# Antibody edits at the interface with ExbD/TolR

The target is the biopolymer transport protein ExbD/TolR from Pleionea mediterranea.

Target sequence: MSPLTKSSKPSGESKSLVIRISTGDLVSLDGRDVAISAIAANVQTWRVKNPESSVVLLTDPGASTSSLVKVADGVRQAGVFDIKISPMQ

Starting antibody Fv, numbered sequentially along each chain: VH: QVQLQESGPGLVKPSQTLSLTCTVSGYSITSGGDWNWIRQHPGKGLEWIGYILDRGVPIYNPSLKSRVTISRDTSKNQFSLKLSSVTAADTAVYYCARRGKRDSYWGQGTLVTVSS VL: DVVMTQSPLSLPVTLGQPASISCRSSQSFDGGIGLQNLEWFQQRPGQSPRLLIYGVSNRASGVPDRFSGSGSGTDFTLKISRVEAEDVGVYYCYQSLITPDTFGQGTKLEIK

A model of the two together, with the target as the first chain:
Amino acid sequence: MSPLTKSSKPSGESKSLVIRISTGDLVSLDGRDVAISAIAANVQTWRVKNPESSVVLLTDPGASTSSLVKVADGVRQAGVFDIKISPMQ
Amino acid sequence: QVQLQESGPGLVKPSQTLSLTCTVSGYSITSGGDWNWIRQHPGKGLEWIGYILDRGVPIYNPSLKSRVTISRDTSKNQFSLKLSSVTAADTAVYYCARRGKRDSYWGQGTLVTVSS
Amino acid sequence: DVVMTQSPLSLPVTLGQPASISCRSSQSFDGGIGLQNLEWFQQRPGQSPRLLIYGVSNRASGVPDRFSGSGSGTDFTLKISRVEAEDVGVYYCYQSLITPDTFGQGTKLEIK
């Protein structure tokens, strides 16, 4: 006889996730460099504790539109559609 | 249950710094949502000033960025607005507000008049 | 800046009749990214703004079902199926997809 699996912790509060896209199309999450191809996985990990998180994309002046689109796509692939785009000037 | 309350001087002289504080009760400012300052000029609509995220990152309206600072004091559960070098054009009702995914909580607003 | 243009700016309505407010954005919210960033607020006389609609069409808690939102792309609409006296006030559309967040100019709804 196996005990019942405990429920996940109650959700009620989700913290926003900040992703920065820098000159040279470097991408960081919480100050840690992340490959663009790994954005979806990192956002999925964030959502474990923050299931209703919004994402803020901070773009430096030298960030390319191509990198912005790729990062936004990765965020959407992880199931987050509440995205804010904010140029850092 | 969640309540926001603006506080600060109602009269500021030109060239001085406008300083307001929003005190939040019933919810932690580190727990999610955007913590906004928004103003409403007499006879005009609403203008977004900026916000500070639950993670402490401020984001400002570019039209005000050179004059605005939004900060927080998590130990007092407060966030604050400073707007430097004010003119009569900065006279407005100032609101603090929390924007969540499905909800929004606003303070009652405080009139700040810039006059000599 | 994303410009939010409301029409009409003044809306006199007879009690019990429908009302409709249009909001047009200078940039499209197509592709799903921005749909959760389009909201409608109500500001009754002497009060702070109150969230009515989030994500284009979802009523906030406590908002009567006579309020509905719709739209896509650049064109969005707030409808009140039967205007009541308590609906007097100014209505704003609002976007938060691209900094700066911007409001429409407001639509003042009045009875008569």
């Amino acid at each position: 006889m196996s005990p019942l699996t405990k429920s996940s912790k109650p959700s009620g509060e989700s913290k926003s996730l900040v992703i920065r896209i820098s000159t040279g199309d470097l991408v960081s999450l919480d100050g840690r460099d992340v490959a663009i191809s790994a954005i979806a996985a990192n956002v999925q990990t964030w959502r474990v504790k923050n299931p209703e998180s919004s994402v803020v994309l901070l773009t430096d002046p030298g960030a390319s539109t191509s990198s912005l689109v790729k990062v936004a796509d990765g965020v959407r692939q992880a199931g987050v559609f509440d995205i804010k785009i904010s140029p850092m000037q | 249950q969640v309540q926001l309350q603006e506080s600060g001087p109602g009269l500021v002289k030109p060239s001085q710094t406008l300083s307001l504080t929003c005190t939040v009760s019933g919810y932690s400012i580190t727990s999610g949502g955007d913590w906004n300052w928004i103003r409403q000029h007499p006879g005009k609509g609403l203008e977004w000033i900026g916000y500070i995220l639950d993670r402490g990152v401020p984001i400002y309206n570019p039209s005000l960025k050179s004059r605005v600072t939004i900060s927080r004091d998590t130990s007092k559960n407060q966030f604050s607005l400073k707007l430097s070098s004010v003119t009569a054009a900065d006279t407005a009702v100032y609101y603090c507000a929390r924007r969540g995914k499905r909800d929004s909580y606003w303070g009652q607003g405080t009139l700040v008049t810039v006059s000599s | 800046d994303v410009v939010m243009t409301q029409s009409p700016l003044s809306l006199p309505v007879t009690l019990g009749q429908p009302a409709s407010i249009s909001c047009r954005s200078s940039q499209s919210f197509d592709g799903g990214i921005g749909l959760q960033n389009l909201e409608w607020f109500q500001q009754r006389p002497g009060q702070s703004p109150r969230l009515l609609i989030y994500g284009v069409s979802n009523r906030a808690s406590g908002v009567p079902d006579r309020f509905s939102g719709s739209g896509s792309g650049t064109d969005f609409t707030l409808k009140i199926s039967r205007v009541e006296a308590e609906d007097v006030g100014v209505y704003y559309c609002y976007q938060s997809l691209i900094t700066p967040d911007t409001f429409g100019q407001g639509t003042k709804l009045e009875i008569k």

All structures and binding effects described here are computed predictions, not measurements.

## CDR-L2

The first step is light V56A, which shortens a valine that has no persistent contact with the target. Against the starting design, the variant is predicted to bind tighter, and it becomes the parent. The alanine makes no lasting contact either. Elsewhere, light Q36 comes to rest against target D82, while light N37 loses its hydrogen bond to that residue, heavy Y27 leaves target E13, and heavy D54 leaves target K15. The effect is presumably indirect, and these contacts do not explain it.

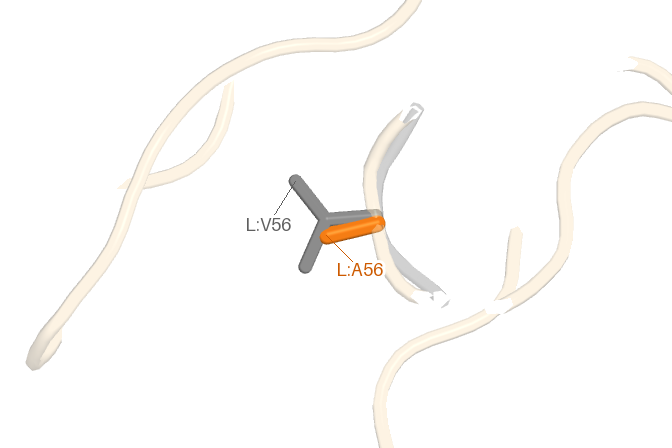
Light V56A, with no target residue close enough to draw, in the close-up scheme of gray for the old side chain, orange for the new and blue for the target. Only one of the repeated predictions is pictured each time, with dashes for its possible hydrogen bonds; the description keeps to bonds found in a majority of the models.

## CDR-H3 and CDR-L3

Heavy K101H replaces a CDR-H3 lysine that lies against target E52 and hydrogen-bonds to its backbone. Carrying this edit, the binder is expected to attach less firmly than the parent. The histidine touches target E52 and D82 and hydrogen-bonds to D82, but the bond to the E52 backbone is gone. Heavy D54 regains target K15, and heavy I59 loses target S86. A long, positively charged lysine probably suits these acidic neighbours better than a shorter, mostly neutral ring.

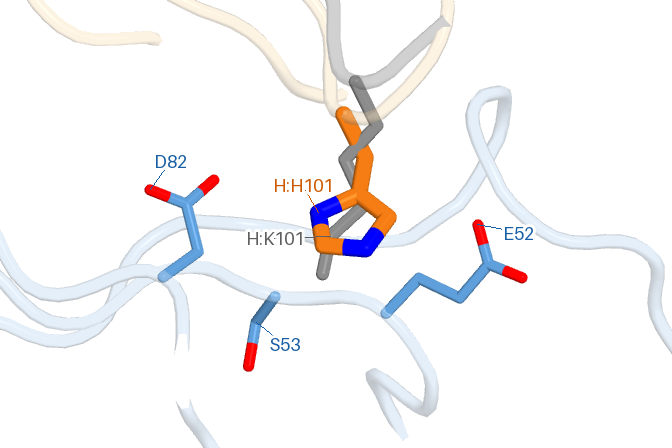
Heavy K101H beside target E52, S53 and D82.

Light L97G removes the side chain of a CDR-L3 leucine whose backbone hydrogen-bonds to that of target I85, a strand residue. With this edit included, the binder is predicted to underperform the parent. The backbone bond survives, although heavy T30 loses its hydrogen bond to target K15 and heavy P62 leaves target Q89. Glycine's flexibility may make the loop costlier to hold against the strand.

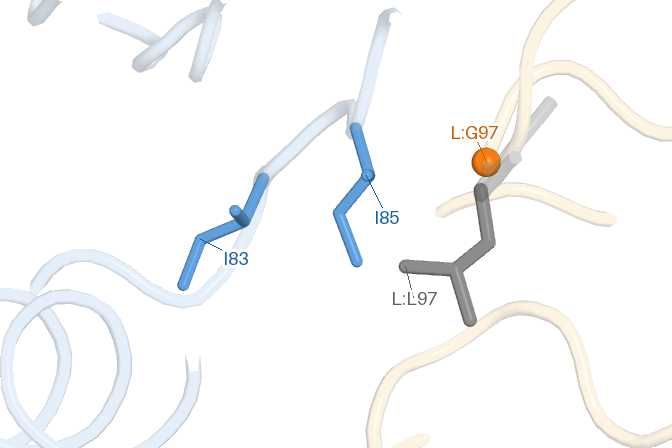
Light L97G near target I83 and I85.

Heavy R102V exchanges a CDR-H3 arginine, salt-bridged to target E52, for a short hydrophobic residue. In the model, this edit hurts binding severely. The valine has no stable partner on the target, and gains elsewhere do not compensate: heavy G33 forms a backbone hydrogen bond with target S14, and heavy D54 touches target K15. The lost charge pair is the likely cause, consistent with the result at heavy 101.

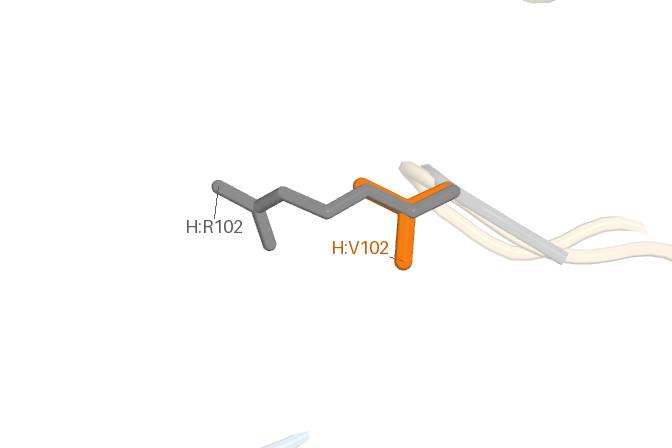
Heavy R102V, with the old binder laid onto the new pose and no target residue close enough to draw.

Light L97H returns to the leucine that pairs with the backbone of target I85, this time introducing a polar ring. The mutant looks like a step backward in predicted binding. The histidine keeps the I85 bond and adds one to the backbone of target I83, but the binder shifts on the target. Since both glycine and histidine retain the backbone pairing and still fare worse, leucine probably contributes by shaping the loop. An added hydrogen bond does not guarantee a better fit. Only light V56A carries forward so far.

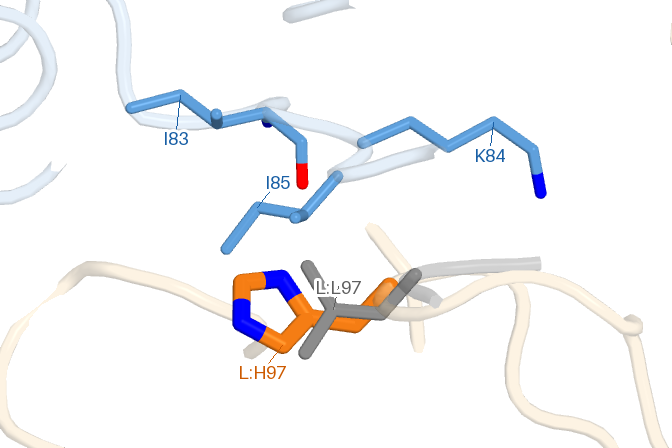
Light L97H alongside target I83, K84 and I85.

## CDR-H2

Heavy D54M replaces an aspartate that hydrogen-bonds to both the side chain and the backbone of target S16. The variant is predicted to bind far more weakly than the parent. The model can no longer place the binder reliably, so no new contacts can be assigned. Methionine is longer and lacks the carboxylate oxygens that accept hydrogen bonds, which suggests that the aspartate is an important polar anchor.

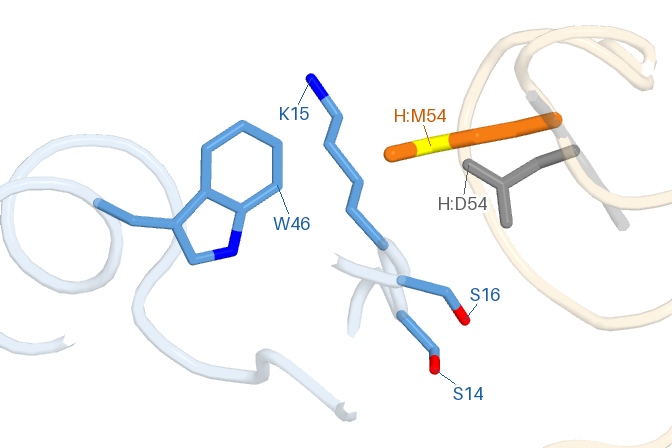
Heavy D54M with target S14, K15, S16 and W46.

Heavy Y51L puts a smaller, aliphatic side chain in place of a tyrosine that rests against target K84. Carrying it, the binder is expected to attach more firmly, and this variant becomes the parent. The leucine only grazes K84. Heavy D103 gains contact with target S11, while heavy P62 loses target Q89. The ring is evidently dispensable in the model, and removing its bulk may let the surrounding loops settle more favorably.

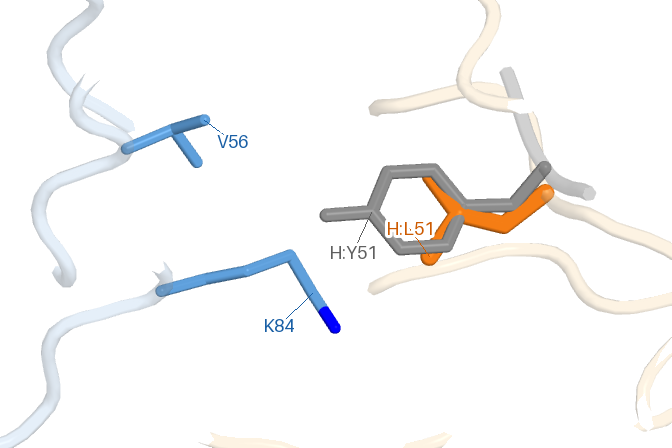
Heavy Y51L near target V56 and K84.

Heavy R55V shortens an arginine that touches target K15 and W46, hydrogen-bonds to the backbone of target S16, and forms a salt bridge with target D30. With the edit in place, the binder is predicted to outbind the parent, so it is kept alongside light V56A and heavy Y51L. The valine retains only the K15 contact, and heavy T30 loses its hydrogen bond to that residue. Meanwhile, heavy K101 gains contact with target E52, a hydrogen bond to its backbone and a salt bridge with target D82. A compact, neutral side chain may sit more easily beside the positive K15 and allow CDR-H3 to engage better, outweighing the lost salt bridge.

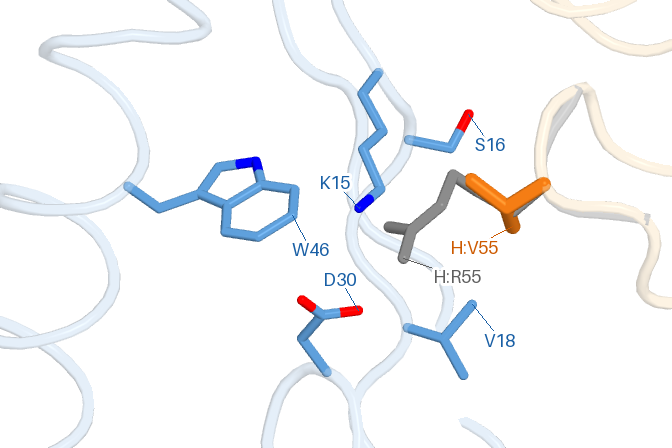
Heavy R55V among target K15, S16, V18, D30 and W46.

## CDR-L2, CDR-H1 and CDR-H2

Light S61K adds a positive charge at a CDR-L2 serine that makes no sustained contact with the target. The edit neither helps nor hurts computed binding appreciably, and it is not kept. The lysine also finds no regular partner, so the position probably lies outside the working interface.

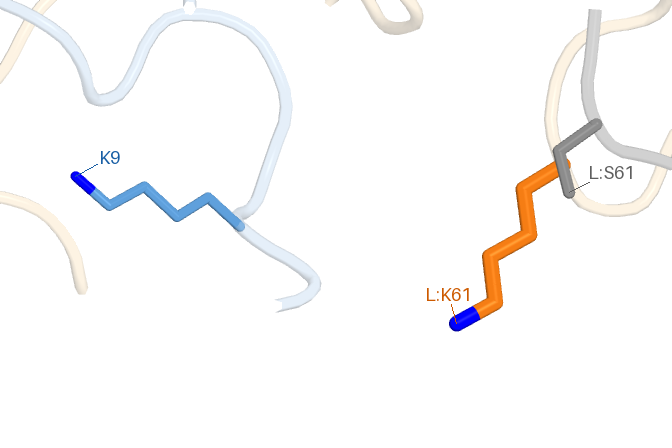
Light S61K and target K9.

Heavy Y27F removes the hydroxyl from a CDR-H1 tyrosine that lies against target P10 and E13, in the loop near the target's N-terminus. In the prediction, the mutant looks about even with the parent, which stays. The phenylalanine touches the same residues, suggesting that the hydroxyl adds little.

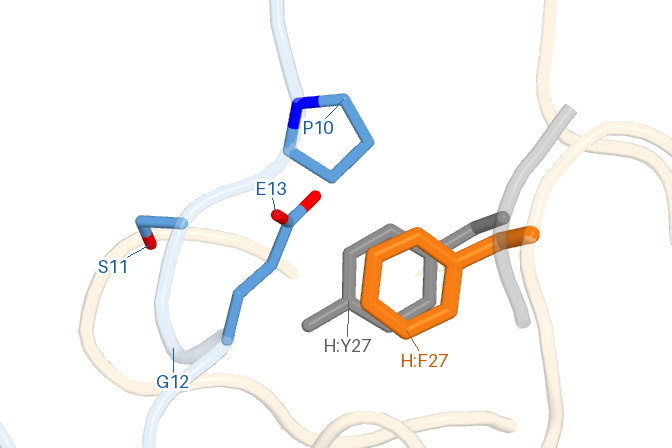
Heavy Y27F beside target P10, S11, G12 and E13.

Heavy V55W places a large aromatic residue where the CDR-H2 valine touches target K15. Compared with the parent, the variant is predicted to bind much more weakly. No dependable arrangement of the complex emerges, leaving the tryptophan's contacts unknown. A plausible reading is that the site accommodates a compact valine best, tolerates an arginine that can bend away, and has no room for a broad, rigid ring system.

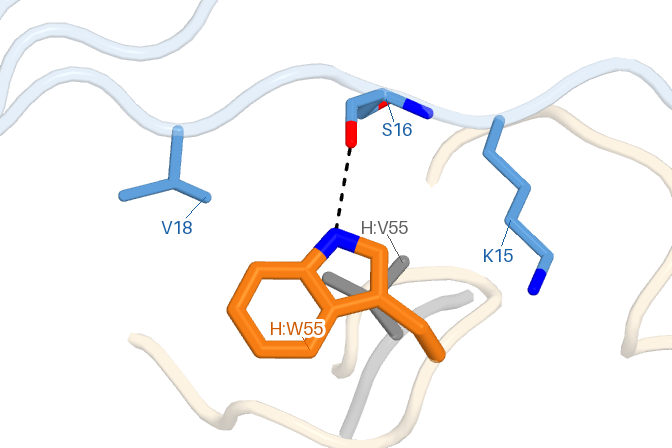
Heavy V55W near target K15, S16 and V18.

Heavy Y27A removes the whole ring that lies against target P10 and E13. Carrying this edit, the binder is expected to attach about as firmly as the parent, and the tyrosine is retained. The alanine has no lasting contact with the target. The ring's contacts therefore seem to be worth little, perhaps because this stretch of the target is flexible.

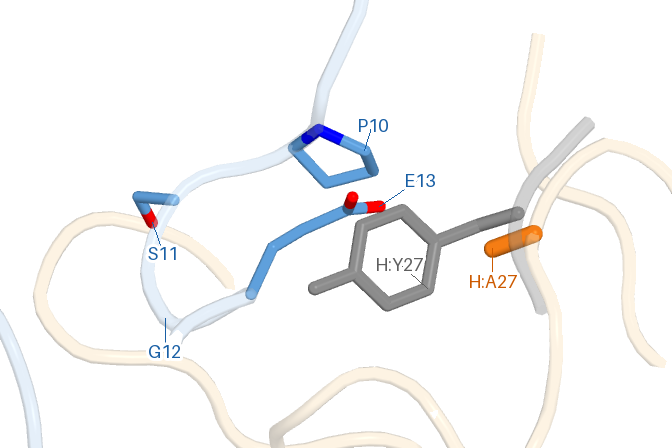
Heavy Y27A with target P10, S11, G12 and E13.

Heavy Y27S tries a small polar residue in place of the same tyrosine, next to target P10 and E13. With it included, the binder is predicted to track the parent closely, and the parent again stands. The serine does not engage the target consistently, and heavy K101 loses its salt bridge with target D82. Aromatic, small nonpolar and small polar residues all give similar results here. The D82 salt bridge also appears nonessential, so it is unlikely to explain the benefit of heavy R55V by itself.

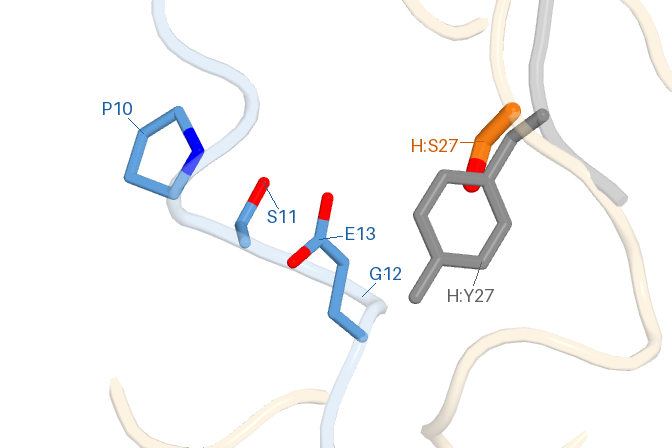
Heavy Y27S next to target P10, S11, G12 and E13.

## CDR-L1, CDR-L3 and CDR-H3

Light G32W introduces a bulky side chain at a CDR-L1 glycine that only brushes target R76 and F81. The edit has no clear effect on modelled binding and is not adopted. The tryptophan makes glancing contact with target A72, in a helix, and light T99 gains contact with target K84. There seems to be room for the ring, but no pocket that rewards it.

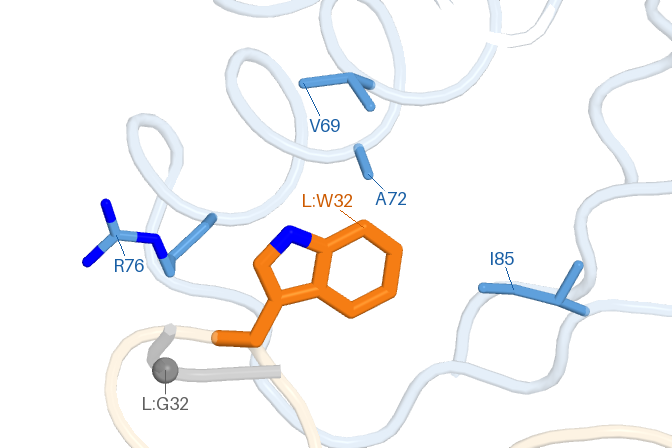
Light G32W near target V69, A72, R76 and I85.

Light T99A trims a CDR-L3 threonine that pairs with the backbone of target I85 and both touches and hydrogen-bonds to target S86. The mutant looks equivalent to the parent in predicted binding and is set aside. The alanine keeps the backbone pairing and the S86 contact but loses the hydrogen bond to S86, and heavy Y27 leaves target E13. The main chain probably does most of the work at this position.

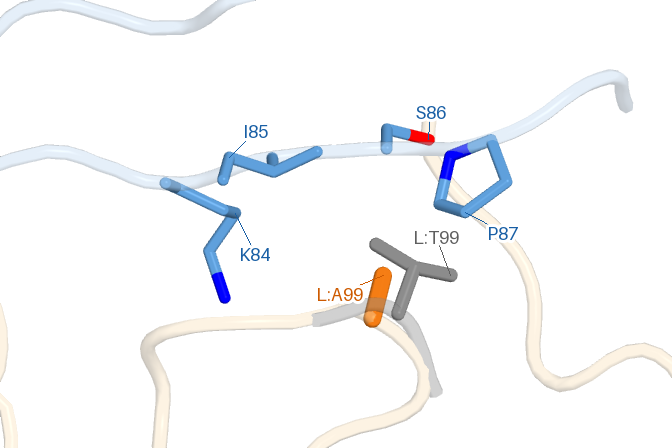
Light T99A along target K84, I85, S86 and P87.

Heavy D103E lengthens a CDR-H3 aspartate that hydrogen-bonds to the side chain and backbone of target S11. The variant and the parent are predicted to bind about the same, so the aspartate remains. The glutamate preserves this bonding and also touches target P10, while heavy Y27 loses target E13. Either acid apparently can present its carboxylate to S11.

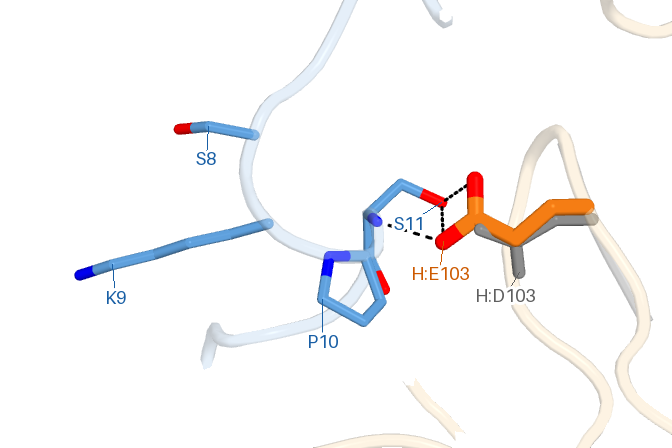
Heavy D103E beside target S8, K9, P10 and S11.

Light Q36Y replaces a CDR-L1 glutamine that lies against target F81 and D82. Carrying the edit, the binder is expected to attach with much the same firmness, and the parent is unchanged. The tyrosine touches the same residues. An aromatic ring beside F81 could in principle add stacking, but here it seems only to substitute for the glutamine's surface.

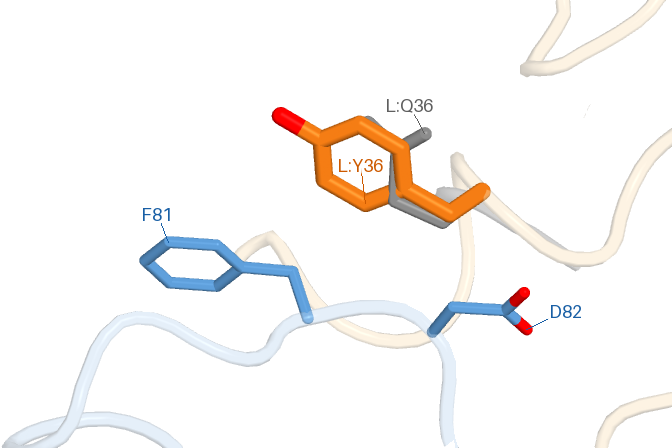
Light Q36Y against target F81 and D82.

## The complete interface

The best design combines light V56A, heavy Y51L and heavy R55V. It is predicted to bind far better than the starting design, and its interface is modelled with confidence.

Final sequences: VH: QVQLQESGPGLVKPSQTLSLTCTVSGYSITSGGDWNWIRQHPGKGLEWIGLILDVGVPIYNPSLKSRVTISRDTSKNQFSLKLSSVTAADTAVYYCARRGKRDSYWGQGTLVTVSS VL: DVVMTQSPLSLPVTLGQPASISCRSSQSFDGGIGLQNLEWFQQRPGQSPRLLIYGASNRASGVPDRFSGSGSGTDFTLKISRVEAEDVGVYYCYQSLITPDTFGQGTKLEIK

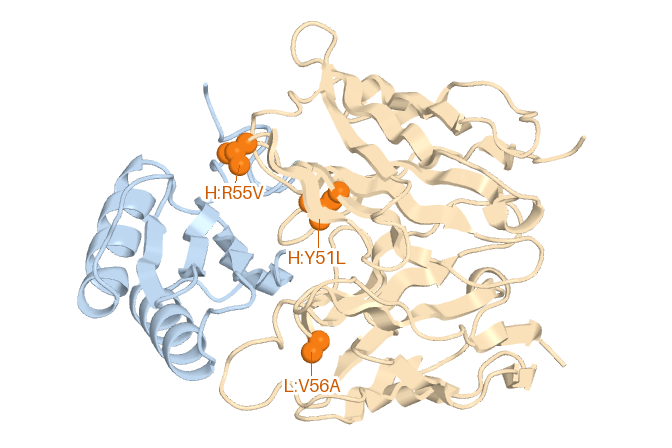
The whole final complex, with the target in pale blue, the binder in pale orange and the side chains that differ from the start as orange spheres.

## What the target wants from a binder

The predictions favor preserving the polar anchors: an aspartate at heavy 54 for target S16, an arginine at heavy 102 for target E52, and a lysine at heavy 101 between target E52 and D82. Hydrophobic replacements at heavy 54 and 102 carry large predicted penalties, and histidine is a poorer choice at heavy 101.

Along the target strand from I83 to S86, the models favor backbone pairing with CDR-L3. Light 97 does best as leucine, ahead of glycine or histidine, whereas light 99 accepts threonine or alanine. Light D101 forms a salt bridge with target K84, and heavy L53 and I59 cover target V56 and S86, although no step tests these binder residues. At target S11, either acidic side chain serves at heavy 103.

Around the anchors, the predictions favor modest hydrophobic side chains: leucine at heavy 51, valine at heavy 55 and, for reasons the contacts leave open, alanine at light 56. Tryptophan at heavy 55 is to be avoided. The edits tried at heavy 27 and light 32, 36 and 61 make little predicted difference, so the models give no reason to add bulk or charge there.